User: The target is an Xre family helix-turn-helix domain protein.

Target sequence: MPVKREWLKNLRMEKGYSHQEIADKLNIARTTWIGYENGYRTPRGKTAIRIANLLDFPVELFFYTDVRDSQIKRDVL

Starting nanobody, numbered sequentially along the chain: QVQLVESGGGLVQAGGSLRLSCTASGRTSGLKSEAWFRQAPGKERDRVSAIFWGNGGTWYHDSVKGRFTISRDNAKNTVYLQMNSLKPEDTAVYYCAASDSLFVTENDGNAYWGQGTQVTVSS

This is the structural model for those sequences.
């Protein structure tokens, strides 16, 4: 299951953009933007940077993996 | 429940420095990010800098890049904002915020906020 990017939704709303308005500013489809917010799509390269600059956040958040949610087997003695 | 307590505000002349501290207490294990916001009289509250706990990544508003540094002491559950080369435009109440989101926002219904600390920069 994809992890929703609630932080991205919150940032869009903090700037006062609708889904359509932010999609228009980025010259992408509205459904593409919704995919970014819902975690089904991840923007590539320059598009990720454009979004981060538009909404004022560190671009690395698109690619963050919370290691606390991962199952990591450790060798046990 | 998480409680945030800011300290380190005060009056300083332009060009001076201050270091703000924000100590978190309570059930902090779910927090993923902290930030400093500021609000000048008659203005909306703006994010100044942020840090997220997983990899220590940071973000700075363009108006403070090169002058402000955010850092975290995990042992003390404390986030710092080192403010150098202060300008009168930096005068505001500074708020610490923390969230279980990767990047704390003002409209995050689960964010925790401190009471604020006044920073005044005289010319």

All structures and changes in binding here come from prediction, not measurement. What does F103M in the binder's CDR3 do?

Model: Predicted binding is far weaker. F103 rests against the target's L11, F57, P58 and L61, and with methionine no reliable pose emerges. This hydrophobic patch probably suits a broad, rigid ring better than a slender, flexible chain.

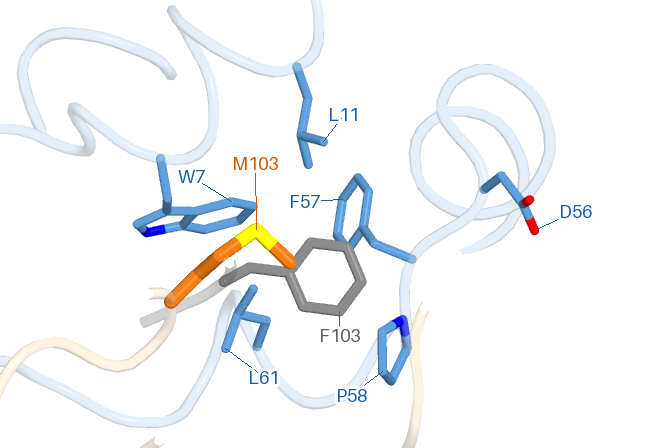
F103M near target L11, F57, P58 and L61, with the old side chain gray, the new one orange and target residues blue. These views use one predicted model apiece and draw its polar contacts as dashes; some don't hold up in repeat predictions, and the text doesn't count them.

User: What about T105K, in the same loop?

Model: It brings a large predicted loss. T105 sits against target N10 and L11, whereas the lysine variant cannot be placed with confidence. A long, charged side chain may be hard to accommodate beside that leucine.

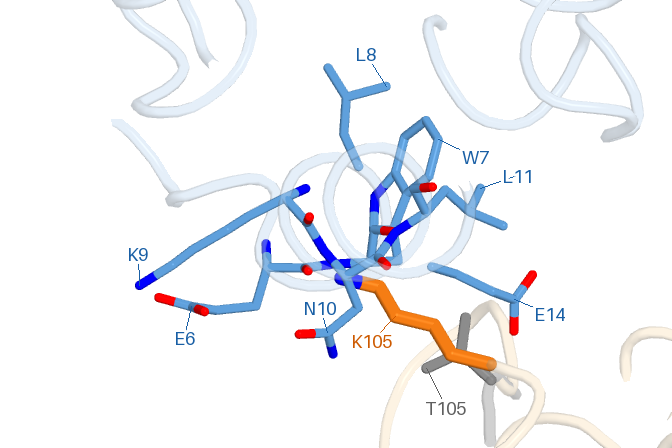
T105K overlaid on the earlier pose, near target N10, L11 and E14.

User: And S101T together with D108A, both in CDR3?

Model: Predicted binding is about the same, so the starting design remains the current lead. S101 grazes target W7, and threonine adds only glancing contact with E6 and N10. Alanine gives up D108's faint touch on target N10. Elsewhere, binder F52 leaves target Y64, and binder E106 comes near the similarly charged target E14.

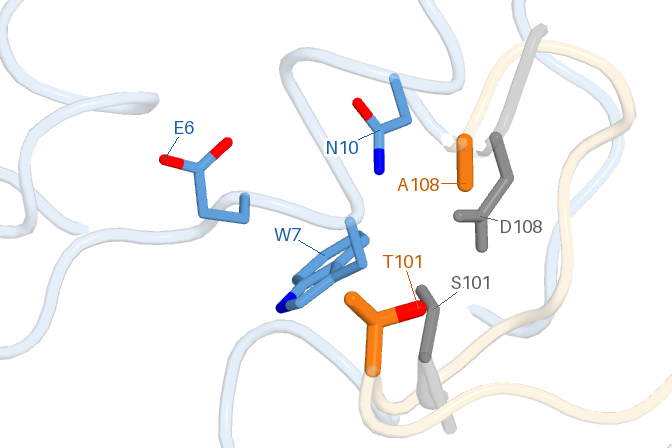
S101T and D108A with target E6, W7 and N10.

User: How does L102F in CDR3 fare?

Model: It is predicted to diminish binding. L102 lies against the target's aromatic W7 and Y64. Phenylalanine is also hydrophobic, but its larger, flatter shape may fit less well. The variant's pose is uncertain, so that explanation is tentative.

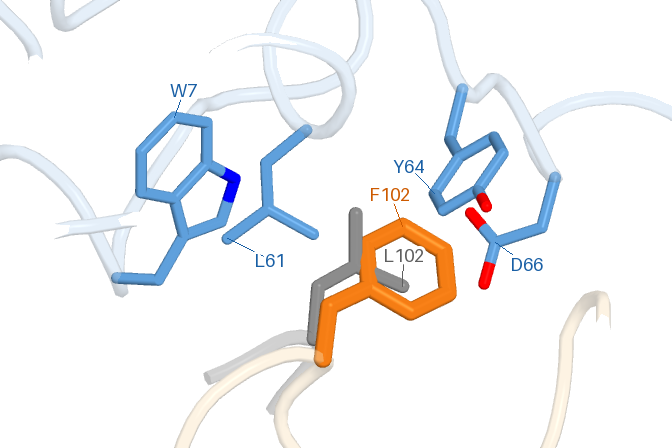
L102F with target W7, L61, Y64 and D66.

User: What happens with G57I in CDR2 plus S101N in CDR3?

Model: The pair gives a predicted gain and is carried forward in the current lead. Binder G57 has no lasting contact, while isoleucine reaches target P58 and E60. N101 settles against target W7, which serine only brushes, and binder W59 gains another hydrogen bond to target D56. Both larger side chains plausibly fill space at the interface, but this step cannot divide the credit.

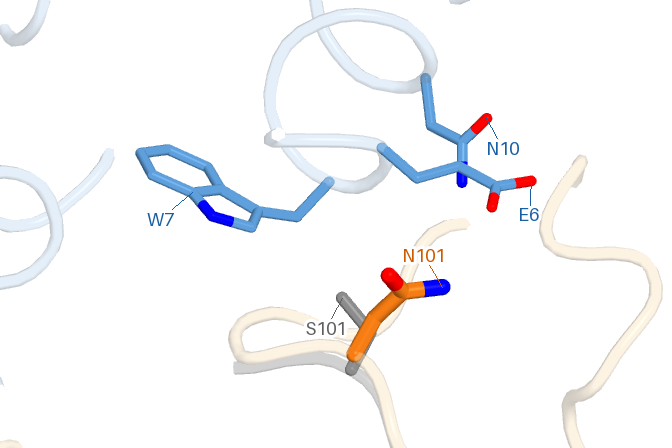
S101N with target E6, W7 and N10.

User: What does F103S do to that design?

Model: Predicted binding falls sharply. Serine removes the ring that covers target L11, F57, P58 and L61, and the complex has no dependable pose. Taken with the methionine result, this suggests that the patch needs both hydrophobic bulk and a particular shape.

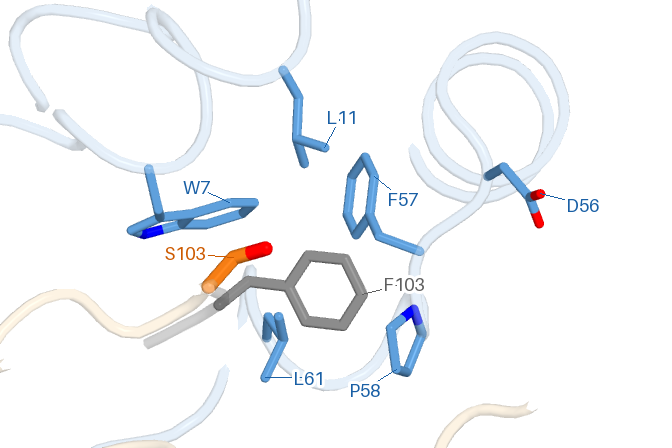
F103S overlaid on the earlier pose, near target L11, F57, P58 and L61.

User: And N107S, further along CDR3?

Model: This substitution is a predicted loss. N107 hydrogen-bonds to the backbone of target N10 and also nestles against that residue. Serine keeps the bond but loses the packing, so asparagine's extra size seems to contribute alongside its polarity.

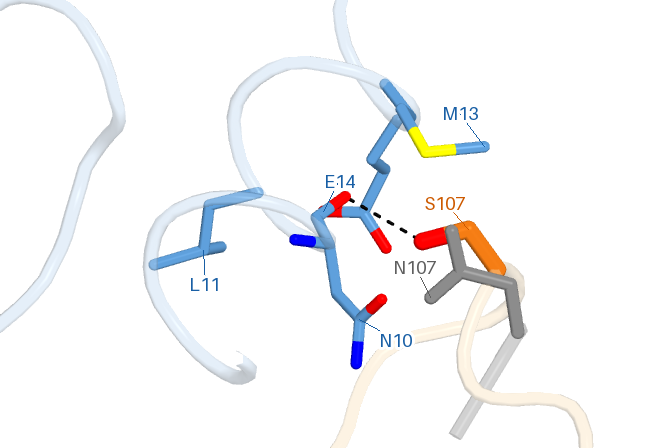
N107S with target N10, L11, M13 and E14.

User: What about W53L in CDR2?

Model: Predicted binding is essentially unchanged, and the current lead stays. W53 leans on target R68, while leucine finds no regular partner. Tryptophan against arginine can be a favorable pairing, but here it appears to be dispensable.

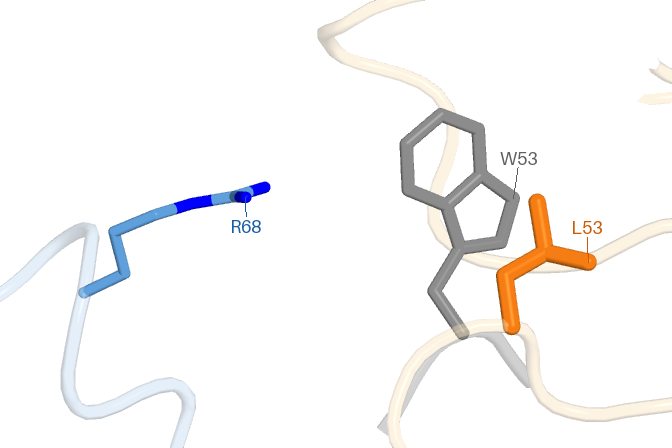
W53L with target R68.

User: How do T105Y and N107H work together?

Model: They are predicted to diminish binding greatly. In the current lead, T105 meets target N10 and L11, and N107 bonds to the N10 backbone. With two rings in their place, no trustworthy pose is found. Crowding is a reasonable guess, though neither substitution can be blamed alone.

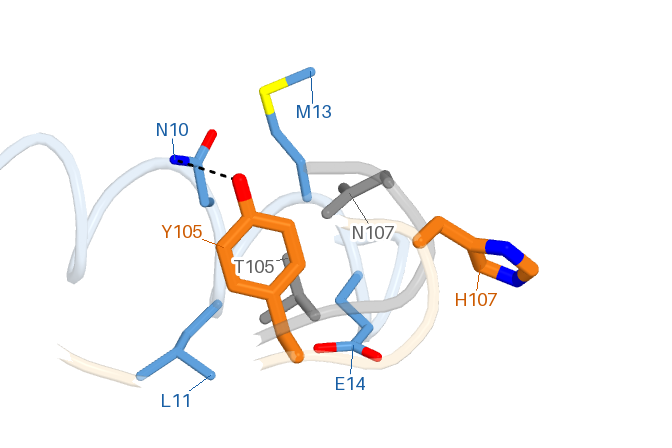
T105Y and N107H with target N10, L11, M13 and E14.

User: What follows from S29D in CDR1 with W59H in CDR2?

Model: Predicted binding is weaker. Aspartate loses S29's light touch on target R68. Histidine retains W59's hydrogen bonds to target D56 and its packing against D56, F57 and P58, so the contacts do not readily explain the loss. The smaller ring may bury less surface, but its effect is not isolated.

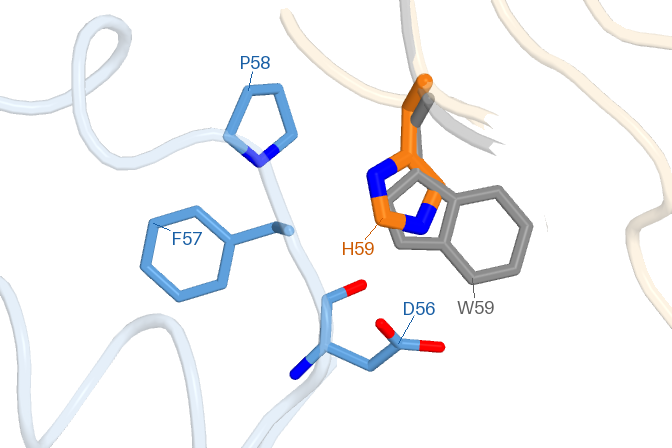
W59H with target D56, F57 and P58.

User: And S29T combined with L102F?

Model: The result is a predicted loss. Threonine drops the faint contact with target R68. L102 touches target W7 and L61 in the current lead, while phenylalanine meets W7, Y64 and D66. Trading a hydrophobic neighbor for an acidic one may be unfavorable, and the outcome agrees with L102F alone, although S29T could contribute.

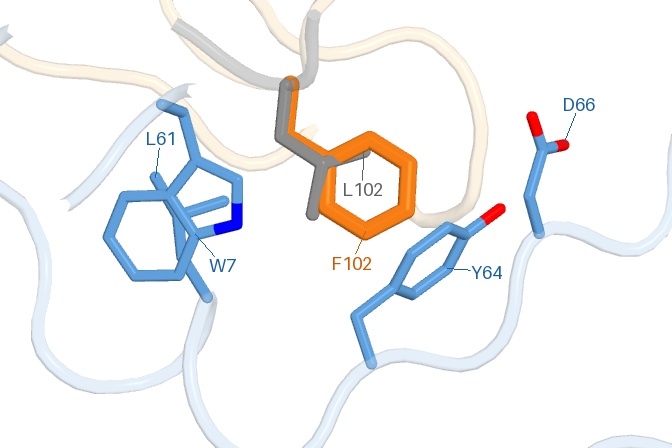
L102F with target W7, L61, Y64 and D66.

User: What about S29A with T105S?

Model: This pair is predicted to diminish binding. Alanine has no steady contact with target R68, and S105 keeps target N10 but lets go of L11. Other contacts disappear too: binder I57 with target E60, binder L102 with target L61, and a hydrogen bond from binder W59 to target D56. Threonine's methyl group may help seat the loop, though the paired change leaves that open.

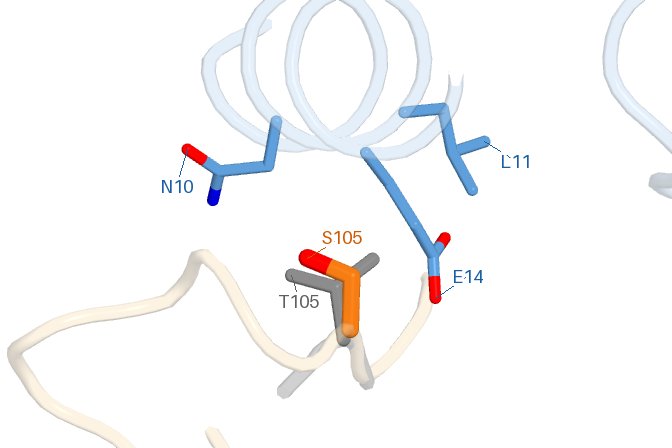
T105S with target N10, L11 and E14.

User: How does the binder's I57N turn out?

Model: Predicted binding is much weaker. Isoleucine lies against target P58 and E60, whereas asparagine hydrogen-bonds to target Y64 in a shifted pose. Binder E106 gains a backbone hydrogen bond with target E14, and binder W59 loses a bond to target D56. The new polar contacts apparently cannot replace the nonpolar packing at this position.

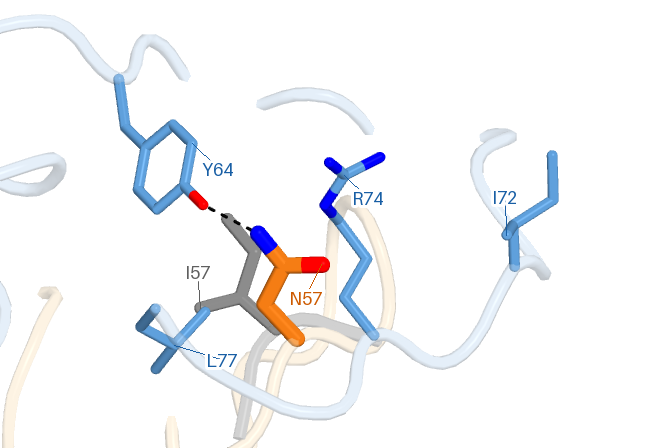
I57N with the old binder overlaid on the new pose, near target Y64, I72, R74 and L77.

User: What do F52R in CDR2 and T105S do together?

Model: They cause a large predicted loss. F52 presses against target L61 and Y64, and T105 against N10 and L11, but the variant's placement is unresolved. Putting a charge beside hydrophobic residues may be costly, although the threonine substitution could share the blame.

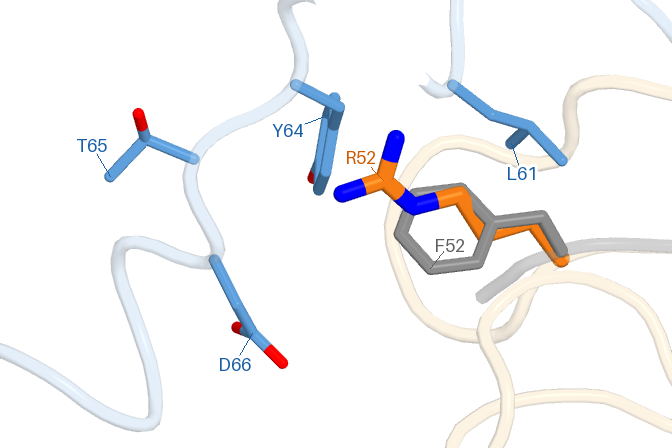
F52R overlaid on the earlier pose, near target L61, Y64, T65 and D66.

User: And G54I in CDR2?

Model: It is predicted to boost binding and joins the current lead. Glycine only skims target Y64, while isoleucine packs against it. Binder F52 meanwhile exchanges its contact with Y64 for one with target P58. A branched hydrocarbon probably gives the tyrosine ring a surface that glycine cannot supply.

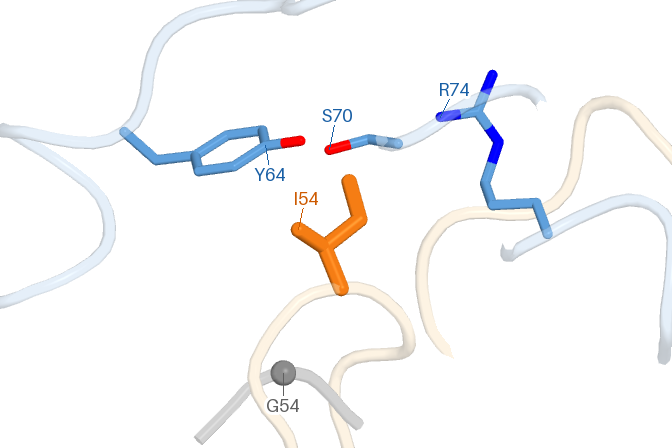
G54I with target Y64, S70 and R74.

User: What does T105S do by itself?

Model: Predicted binding is weaker. Threonine's close fit against target N10 and L11 fades to glancing contact with those residues and E14. Binder F52 switches from target P58 back to Y64, and binder E106 gains a backbone hydrogen bond with target E14. Because serine preserves the hydroxyl, this step points to threonine's methyl group as the useful feature.

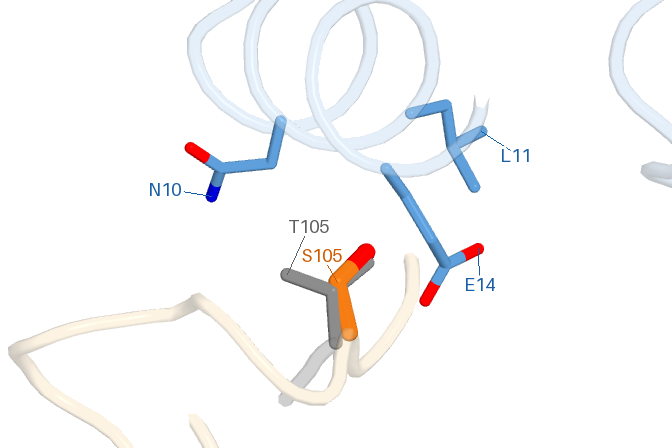
T105S with target N10, L11 and E14.

User: What about E34M in CDR1?

Model: There is no appreciable change in predicted binding, so E34 stays. Neither glutamate nor methionine makes sustained contact with the target, which probably explains why removing the charge matters so little.

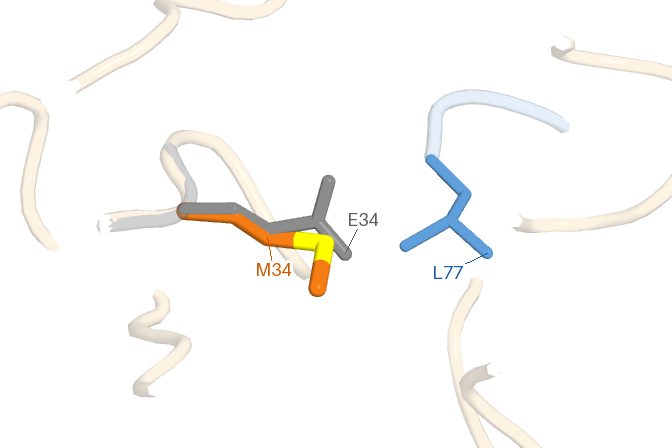
E34M with target L77.

User: How does F52T fare alongside E106P in CDR3?

Model: Predicted binding holds roughly level, and neither substitution is kept. Threonine replaces F52's packing on target P58 and L61 with light touches on L61 and Y64. Proline rests against target E14, which E106 hardly reaches. Binder I54, N55 and I57 also gain contacts with target R68, Y64 and L61, respectively. These additions may offset the missing ring.

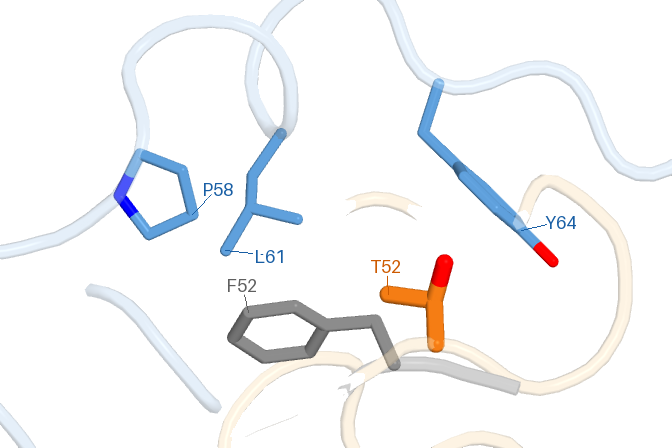
F52T with target P58, L61 and Y64.

User: And W53D in CDR2?

Model: Predicted binding is stronger, and this variant becomes the current lead. In the design carrying I54, W53 has no stable target contact. Aspartate both hydrogen-bonds to target Y64 and sits against it, while binder K32 gains contact with Y64 and binder I54 with target E60. Since leucine makes little difference in the earlier design, the benefit probably comes from a well-placed hydrogen-bond acceptor more than from removing bulk.

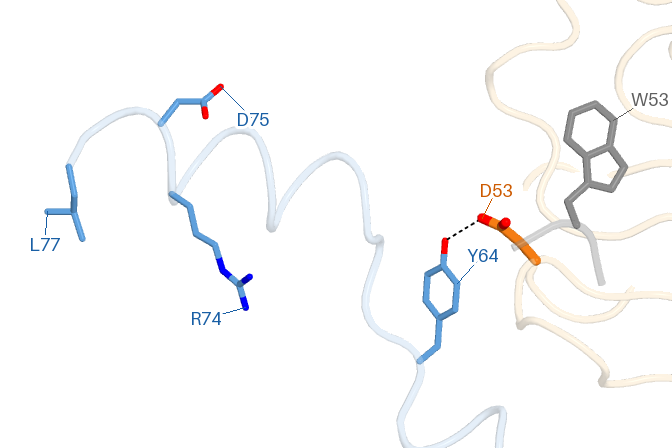
W53D with target Y64, R74, D75 and L77.

User: Which design is best overall, and what does this target want from a binder?

Model: The best design carries W53D, G54I, G57I and S101N. Its predicted binding is far stronger than the starting nanobody's, and its interface is modelled with confidence.

Final sequence: QVQLVESGGGLVQAGGSLRLSCTASGRTSGLKSEAWFRQAPGKERDRVSAIFDINGITWYHDSVKGRFTISRDNAKNTVYLQMNSLKPEDTAVYYCAASDNLFVTENDGNAYWGQGTQVTVSS

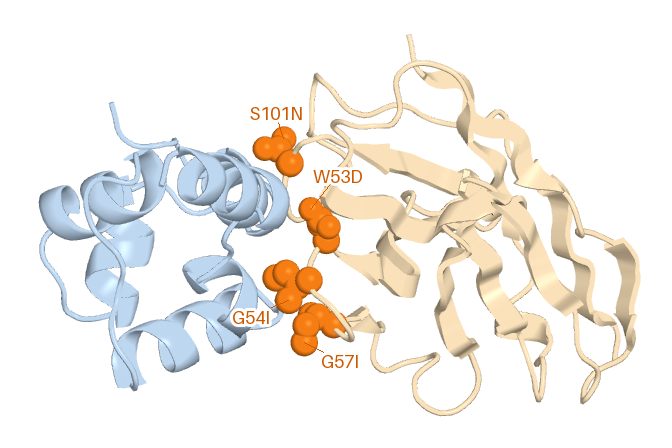
The whole final complex, with the target pale blue, the binder pale orange and the side chains of W53D, G54I, G57I and S101N as orange spheres.

The predictions favor a closely fitted CDR3: aromatic F103 on target L11, F57 and L61, aliphatic L102 against W7 and Y64, and small, branched T105 on N10 and L11. Binder N101 and N107 add packing and hydrogen bonds to the target backbone at W7 and N10.

In CDR2, they favor hydrophobic I54 and I57 over the target's P58, E60, L61 and Y64, with a short acceptor, D53, beside Y64. Binder W59 bonds to target D56, and binder F52 covers P58 and L61, though other contacts may compensate for its ring. Framework R47 forms a salt bridge with target E14, whose importance is untested.

The predictions argue against replacing the binder's F103 ring, enlarging L102 to phenylalanine, lengthening or trimming T105, shortening N107 or making I57 polar. At these positions, keeping or adding a hydrogen bond does not appear to make up for lost packing.